Edits to a minibinder against bacterial phosphoglycerate dehydrogenase

Target sequence: MKIAITTSSFARFSEAPLQLLRQEHIDYVLNPLGRKLTENETIDLLQDCVAVAAGTEPLTARVMDALPGLKVISRCGTGMDNVDMEAARARGIAVRNTPDGPTQAVAELTLGLALDLMRQVSRMDRELRSGVWKKRMGNLLGGKRLGIVGMGRIGRAVADIFTPLGVQVAFNDPVSCCGDYPCMPVEELLGWADILSLHCSMTGGECSLFTAEHLRRMKRGSWVINVARGGLIDEQALYEALADGHLAGAAVDVFGNEPYTGPLSSLDNVILTPHIGSYAKEARIRMETDTIANLIDALRAAGVK

Starting binder sequence: MDKDEFKSLEEMKRIYAAEFTPTFVEQIFSAAFANGSAGKTPSGISIMTIRDFEKTDAAIEANDAKEY

The two are predicted to dock like this:
Amino acid sequence: MKIAITTSSFARFSEAPLQLLRQEHIDYVLNPLGRKLTENETIDLLQDCVAVAAGTEPLTARVMDALPGLKVISRCGTGMDNVDMEAARARGIAVRNTPDGPTQAVAELTLGLALDLMRQVSRMDRELRSGVWKKRMGNLLGGKRLGIVGMGRIGRAVADIFTPLGVQVAFNDPVSCCGDYPCMPVEELLGWADILSLHCSMTGGECSLFTAEHLRRMKRGSWVINVARGGLIDEQALYEALADGHLAGAAVDVFGNEPYTGPLSSLDNVILTPHIGSYAKEARIRMETDTIANLIDALRAAGVK
Amino acid sequence: MDKDEFKSLEEMKRIYAAEFTPTFVEQIFSAAFANGSAGKTPSGISIMTIRDFEKTDAAIEANDAKEY
Repeated sequence: MKIAITTSSFARFSEAPLQLLRQEHIDYVLNPLGRKLTENETIDLLQDCVAVAAGTEPLTARVMDALPGLKVISRCGTGMDNVDMEAARARGIAVRNTPDGPTQAVAELTLGLALDLMRQVSRMDRELRSGVWKKRMGNLLGGKRLGIVGMGRIGRAVADIFTPLGVQVAFNDPVSCCGDYPCMPVEELLGWADILSLHCSMTGGECSLFTAEHLRRMKRGSWVINVARGGLIDEQALYEALADGHLAGAAVDVFGNEPYTGPLSSLDNVILTPHIGSYAKEARIRMETDTIANLIDALRAAGVK
Repeated sequence: MDKDEFKSLEEMKRIYAAEFTPTFVEQIFSAAFANGSAGKTPSGISIMTIRDFEKTDAAIEANDAKEY
């Protein structure tokens, strides 16, 4: 039996996910184009395939109709927007994703950014490289109040990583206020937090969740971390709050427009990273390995393997 | 042609092989030829610029950031 792997960089860091296929005597074809496939390219590549380890190519009803032998779609990632779930269900096609893959990578990056903000590590590294020898007094992370916006898989992993360091955690989440950590309305959380960390998604393409007014409600000298989605914080308002000293600092991994070239790059009290939340080798390898394991399990459940 | 834009494909493969799997190295080079403007030597050997290769790599990185 043969499968297609349509992501653009599969097995980039480890052959382990392909070794799983070889162990099961499953032939595979890789994406030959190094980019997202079109509908027609997807149909062509998936000829004679029983399953796909899928990227974000359009997996529409039209594609499914052209591929009557297709039994399993295993998404390499969390998002499923490219898959017509109703069409798949109607045709008996099993669909899987990898919701846990990026969680540890994003949680660890959040901690690293928080520690860098507290001790100004990246700032002083830049200064030494330019010939400036200046000690800058920092803060301990221990004893700080971490406000988490969004308590899904990532928000919970962040809470679990920070609490052993002596950090007090509280959260806001629109769906649940479970008993593991204190839950607050967002306005209360803003006034409580020393560090605000965003781990939520944009709601249906709505406008920014955190405006100039929200930032003004934060304590003077507090910090903000956004590793979630571009557009969650009004970027001009963030710039102004950092420039006038209301916020002591921020770390921003995601932007409304990427690549980012805006005014945040002129500030010394902001850390900018180029959307690397999931960019750890082990997280990528796990997501790819889980994709193949899910694909094999679904083929077995369908009686194909 | 600007000499700084051309490196031997073998040198590029060695650089990438130090960090990535053989499967990915083969994949990105195949994609770069498919997506780039390939020239030919008088003997008919296909060549490409480092810029075409770097565009392919950047497209993969951008796609990865959106997918994962």

The site on this serine biosynthesis enzyme centred on the loop from Thr7 to Ser14, with helical Glu15 and Leu18 beside it, Leu30 to Arg35 nearby, and a patch including Tyr279, Arg284 and Met287. The 68-residue binder met it with its second and third helices, the loop preceding the second, and its C-terminus. All structures and binding outcomes here were computed, not measured. Each candidate was made from and compared with the incumbent, the best design up to that point.

The first candidate combined Phe20 to Glu, Ile60 to Thr, Glu67 to Gln and Tyr68 to Lys, and was predicted to engage the target far less strongly than the starting design. It had no reliable bound structure. Phe20 had rested against target Arg12 and Phe13, Ile60 against Ser8, Ser9 and Gly34, and Tyr68 against Cys76, Arg284 and Met287. Making all three more polar may have cost too much nonpolar contact, though no edit could be blamed alone.

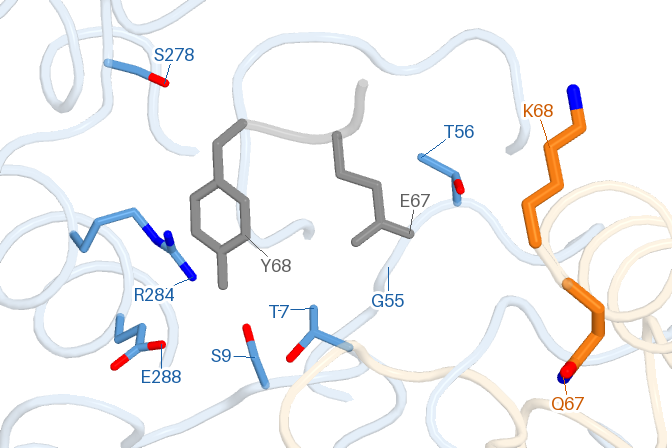
Glu67 to Gln and Tyr68 to Lys overlaid on the earlier pose near target Thr56, Arg284 and Glu288, with old side chains gray, new ones orange and target residues blue. The close-ups each come from a single predicted structure, whose polar contacts are dashed; the discussion ignores those that don't recur across predictions.

Next came Phe20 to Thr, Thr21 to Ile, Ala31 to Ser and Asp64 to Arg: a probable large impairment. The binder could not be placed with confidence. Ile21 lacked the hydroxyl with which Thr21 had hydrogen-bonded to the backbone of target Ala11, and Arg64 put a positive charge where Asp64 had paired with target Arg284. Either might have contributed.

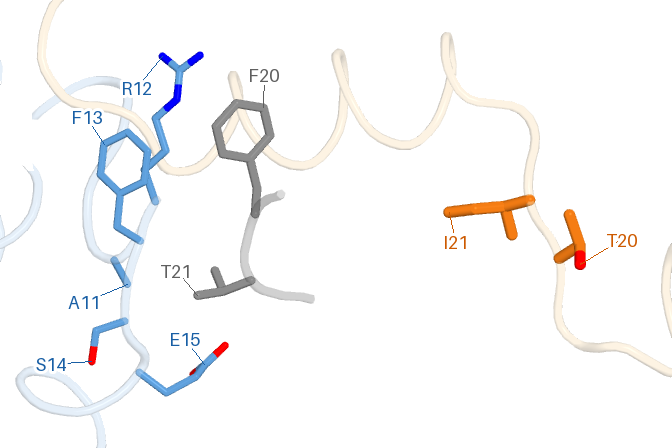
Thr21 to Ile and Phe20 to Thr overlaid on the earlier pose, beside target Ala11 to Glu15.

With Thr21 to Glu alone, predicted affinity fell sharply, and no dependable pose emerged. In the incumbent, this loop residue lay along target Arg12 to Glu15, bonding to the backbones of Ala11 and Arg12. Such a close fit probably suited a short hydroxyl-bearing side chain and left little room for a longer one.

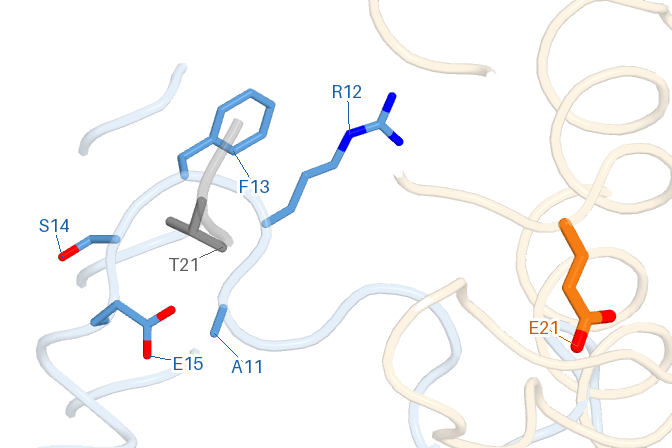
Thr21 to Glu overlaid on the earlier pose, beside target Ala11 to Glu15.

With Phe20 to Glu, Thr23 to Ile, Glu61 to Ala and Ala65 to Arg, the binder was expected to hold the target far less firmly. Its position was again uncertain. The edits removed the hydroxyl that Thr23 offered to target Glu15, the salt bridge from Glu61 to target Arg12, and the ring at position 20, so their costs could not be separated.

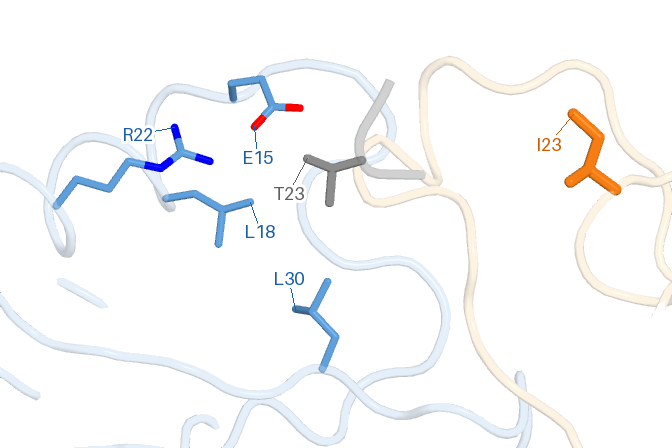
Thr23 to Ile overlaid on the earlier pose, near target Glu15, Leu18, Arg22 and Leu30.

The candidate with Thr21 to Gln, Ala34 to Met, Asn35 to Trp and Asp64 to Ser was modelled as engaging the target much less strongly. No trustworthy complex was obtained. Besides replacing Thr21, it gave up the charge that paired with target Arg284 and put a bulky ring where Asn35 had bonded to the backbone of target Leu33.

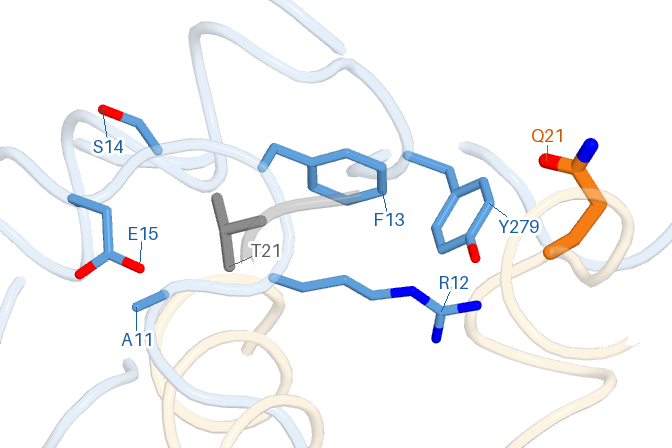
Thr21 to Gln overlaid on the earlier pose, with target Ala11 to Glu15 and Tyr279.

Gln27 to Met, Ser30 to Ala, Asp64 to Glu and Lys66 to Asp followed: a probable large improvement, which became the incumbent. In the second helix, Met27 gave up a hydrogen bond to the backbone of target Asn31 but reached Ser8 and Ser9 as well as Leu30, while Ala30 settled against target Pro32. In the third, Glu64 kept the bonds to target Ser9 and Arg284, and Asp66 only grazed Thr56. Elsewhere a few packing contacts went, but binder Ala31, Asn63 and Glu67 gained hydrogen bonds to target Pro32, Gly34 and Ser8, respectively. Nonpolar side chains facing leucine and proline plausibly helped, but the credit belonged to the four edits together.

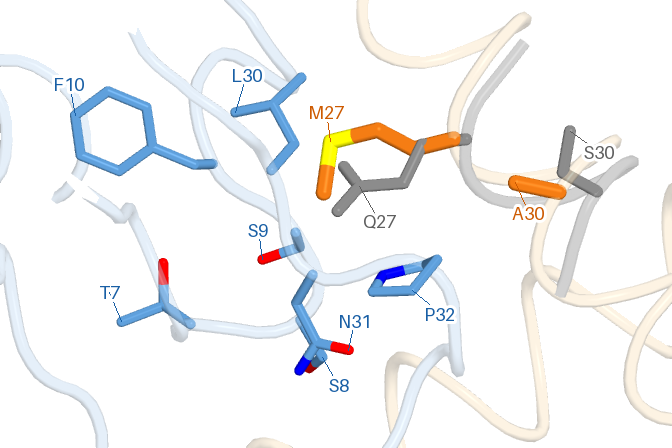
Gln27 to Met and Ser30 to Ala, with target Thr7 to Phe10 and Leu30 to Pro32.

The Asp57 to Ile candidate's predicted affinity increased, and it became the incumbent. This third-helix residue lost its salt bridge to target Arg12, and the isoleucine made no lasting contact of its own. However, binder Glu61 now lay against Arg12, and Glu64 gained a salt bridge to it and a hydrogen bond to target Tyr279. Removing a competing carboxylate may have freed the arginine for better-placed partners.

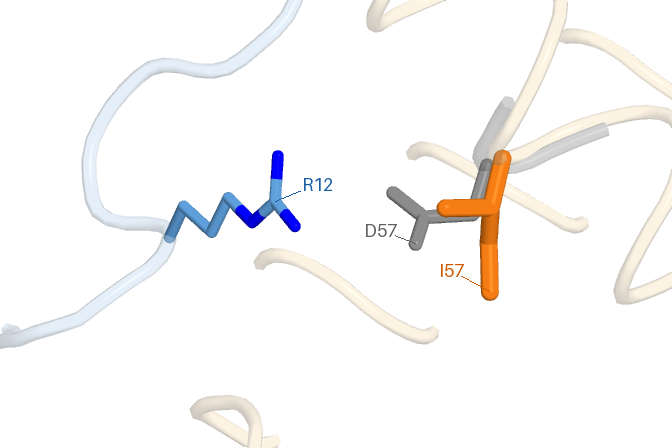
Asp57 to Ile beside target Arg12.

With Phe20 to Tyr, the binder was predicted to hold the target about as firmly, and Phe20 stayed. Both rings leaned on target Arg12 from the binder's loop, and the added hydroxyl found no partner, suggesting that the ring supplied the useful contact.

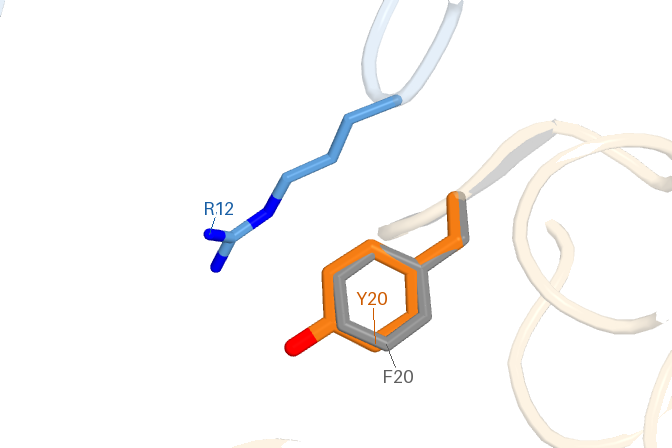
Phe20 to Tyr beside target Arg12.

The Glu64 to Lys candidate was computed to engage the target less strongly than the incumbent. Glu64 had bridged target Arg12 and Arg284 and hydrogen-bonded to Ser9 and Tyr279. Lys64 did none of this. In a shifted pose, its backbone bonded to target Thr56, and binder Ala65 met target Arg35, Lys36 and Thr56. A site between two arginines apparently needed a negative charge.

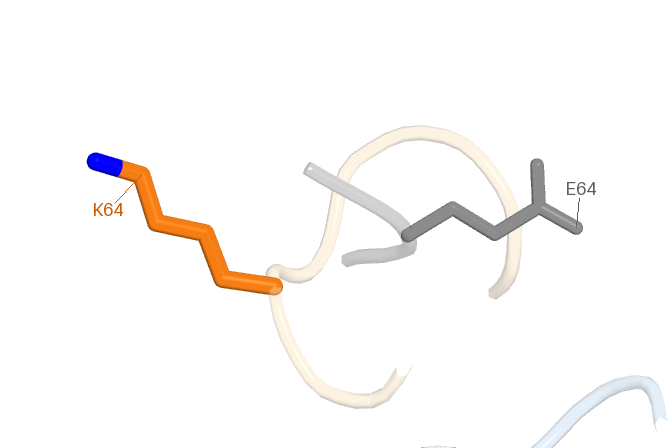
Glu64 to Lys, with the old binder laid onto the new pose and no target residue near enough to draw.

Thr21 to Arg came next: a probable large impairment. Arg21 still lay along target Arg12 to Glu15 and kept the backbone bond to Arg12, but the hydrogen bond to Ala11 was gone. Since every replacement tried here lacked threonine's hydroxyl and was larger, that bond or the close fit around it probably mattered.

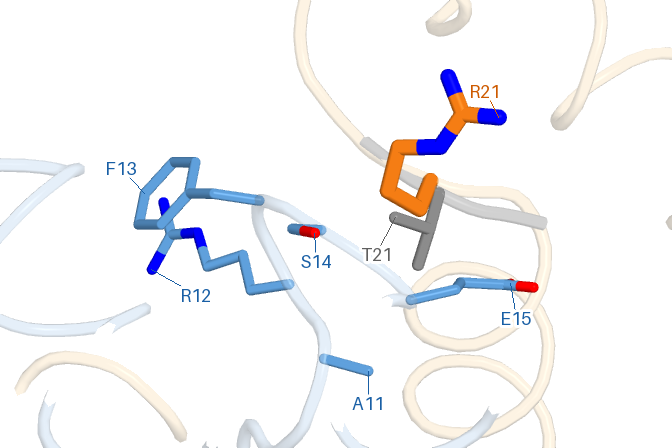
Thr21 to Arg against target Ala11 to Glu15.

With Ala30 to Leu, Ala31 to Pro, Ile60 to Leu and Asn63 to Asp together, predicted affinity decreased. Leu30 still touched target Pro32, but Pro31, which has no backbone NH and tends to distort helices, lost the bond to that residue. Leu60 no longer reached target Gly34, and Asp63 lost the hydrogen bond to it. New contacts from binder Phe33 to target Leu33 and Gly34 evidently did not compensate.

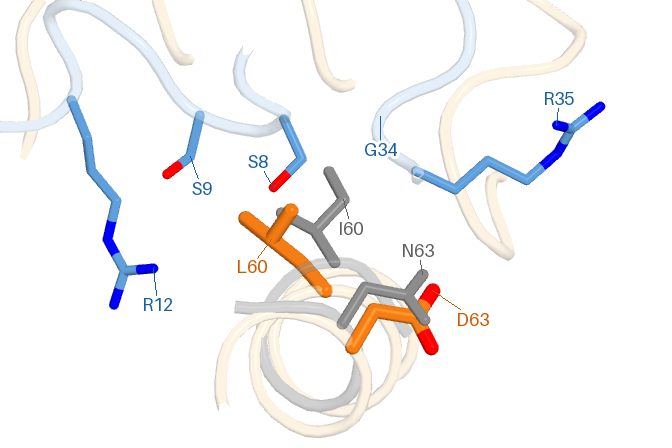
Ile60 to Leu and Asn63 to Asp, near target Ser8, Ser9, Arg12, Gly34 and Arg35.

With Thr23 to Leu, the binder was expected to hold the target far less firmly. Near the start of the second helix, Thr23 had bonded to target Glu15 through both backbone and side chain, and had touched Leu18. Leu23 lost all of this and met target Leu30 instead. The glutamate seemed to need a hydrogen-bond donor, which neither leucine nor the earlier isoleucine side chain could supply.

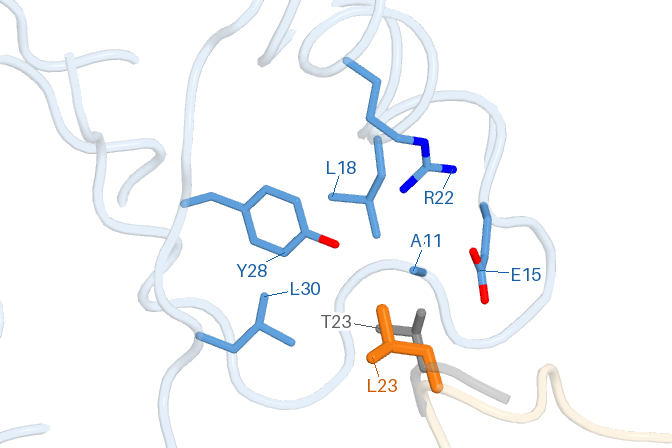
Thr23 to Leu, with target Glu15, Leu18 and Leu30 among the surrounding residues.

The candidate carrying Glu19 to Lys, Pro22 to Ala, Ala30 to Val and Glu61 to Ala was predicted to engage the target less strongly. Positions 19 and 22 remained marginal, and Val30 kept the contact with target Pro32. The clearest change was the loss of Glu61's salt bridge and packing with target Arg12, a likely cause that was not tested alone.

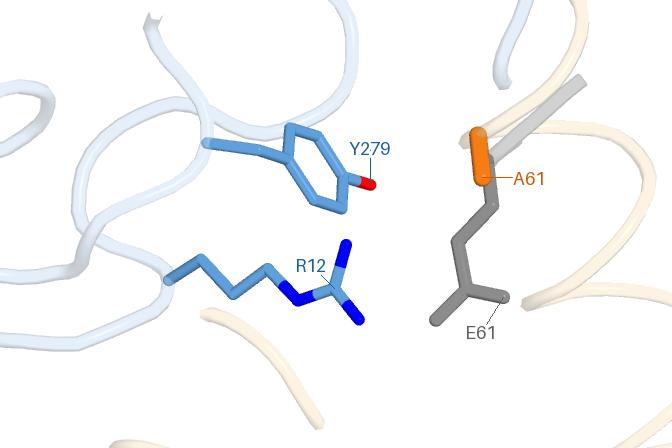
Glu61 to Ala, near target Arg12 and Tyr279.

Then came Glu19 to Gly, Ile60 to Met, Glu64 to Leu and Glu67 to Asp: a probable impairment. Leu64 made no stable contact, and Met60 kept target Gly34 but lost Ser8 and Ser9. Asp67 retained its charge yet lost Glu67's hydrogen bonds to target Ser8 and Arg75, perhaps because it was too short or because the neighbouring edits moved it.

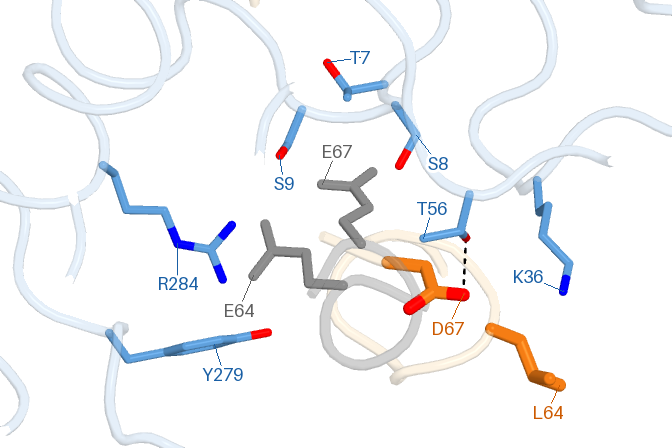
Glu67 to Asp and Glu64 to Leu, with target Thr7 to Ser9, Thr56, Tyr279 and Arg284.

For Pro22 to Gly, Ile60 to Lys, Glu64 to Arg and Glu67 to Lys, modelled affinity dropped steeply, and no credible pose was found. Three positive side chains now lined the third helix near target Arg12, Arg35, Arg75 and Arg284, making repulsion a reasonable explanation.

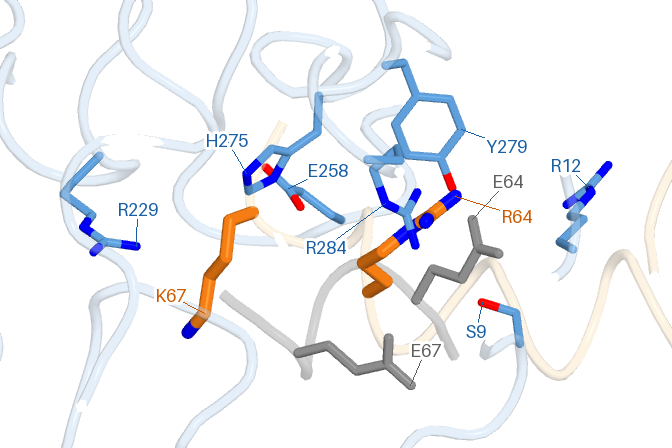
Glu64 to Arg and Glu67 to Lys overlaid on the earlier pose, near target Ser9, Arg12, Tyr279 and Arg284.

With Tyr68 to Phe, the binder was predicted to hold the target about as firmly, and Tyr68 stayed. The C-terminal ring still rested on target Arg284 and Met287. The hydrogen bond to Arg284 disappeared, so it appeared dispensable.

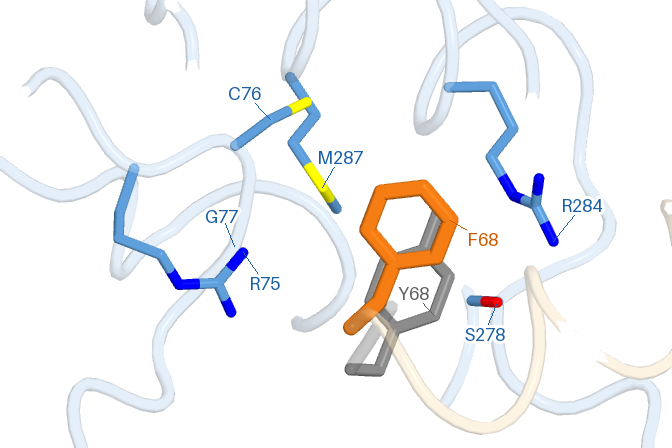
Tyr68 to Phe, with target Arg75 to Gly77, Ser278, Arg284 and Met287.

The Ala31 to Gly candidate was computed to engage the target less strongly. It lost the backbone bond to target Pro32, and binder Met27, Ile60 and Asn63 each lost packing, although Ala34 gained contact with target Leu33. Glycine, like the serine and proline tried earlier, favors a helix less than alanine does, and may have loosened this stretch.

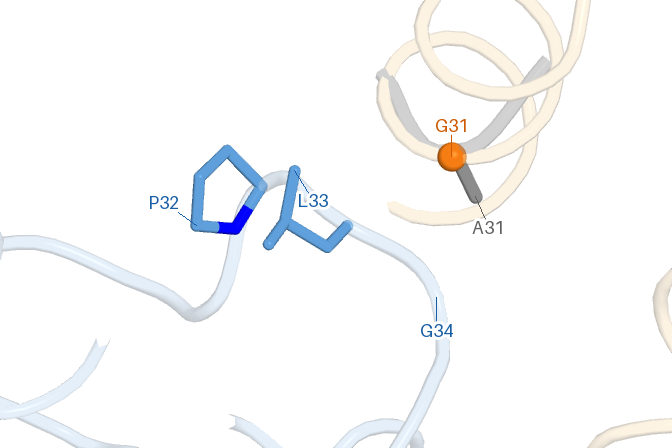
Ala31 to Gly beside target Pro32, Leu33 and Gly34.

The best design carried Gln27 to Met, Ser30 to Ala, Asp57 to Ile, Asp64 to Glu and Lys66 to Asp. It had a confidently modelled interface and was predicted to bind far better than the start.

Final binder sequence: MDKDEFKSLEEMKRIYAAEFTPTFVEMIFAAAFANGSAGKTPSGISIMTIRDFEKTIAAIEANEADEY

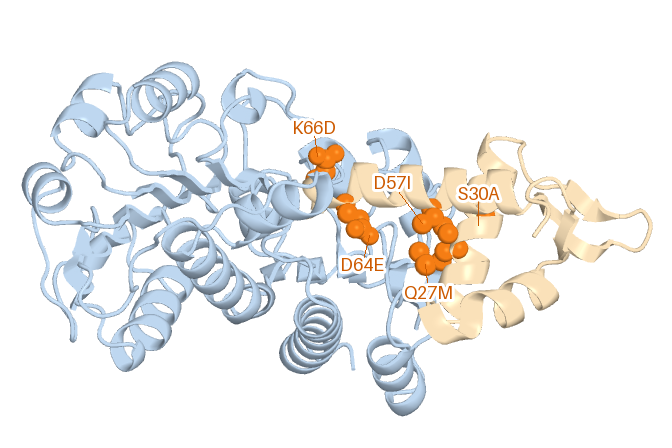
The final complex, with the target pale blue, the binder pale orange and side chains changed from the start shown as orange spheres.

The predictions favored threonine at binder positions 21 and 23, hydrogen-bonding to the backbone of target Ala11 and to Glu15. Every replacement carried a large predicted loss, including single edits at both. They also favored glutamate at 64, between target Arg12 and Arg284, and alanine at 31, against Pro32. Support for Met27 and Ala30 on the target's Leu30 and Pro32, Ile60 and Asn63 by Gly34, Glu61 on Arg12, and Glu67 on Ser8 came only from combined edits. Phenylalanine and tyrosine served about equally at 20 and 68, against target Arg12 and Arg284 respectively, while isoleucine was preferred to aspartate at 57 despite the lost salt bridge. The changes to avoid, on these predictions, were larger side chains lacking the hydroxyl at 21 or 23, helix-weakening residues at 31, and positive charge on the target-facing side of the third helix, especially at 64.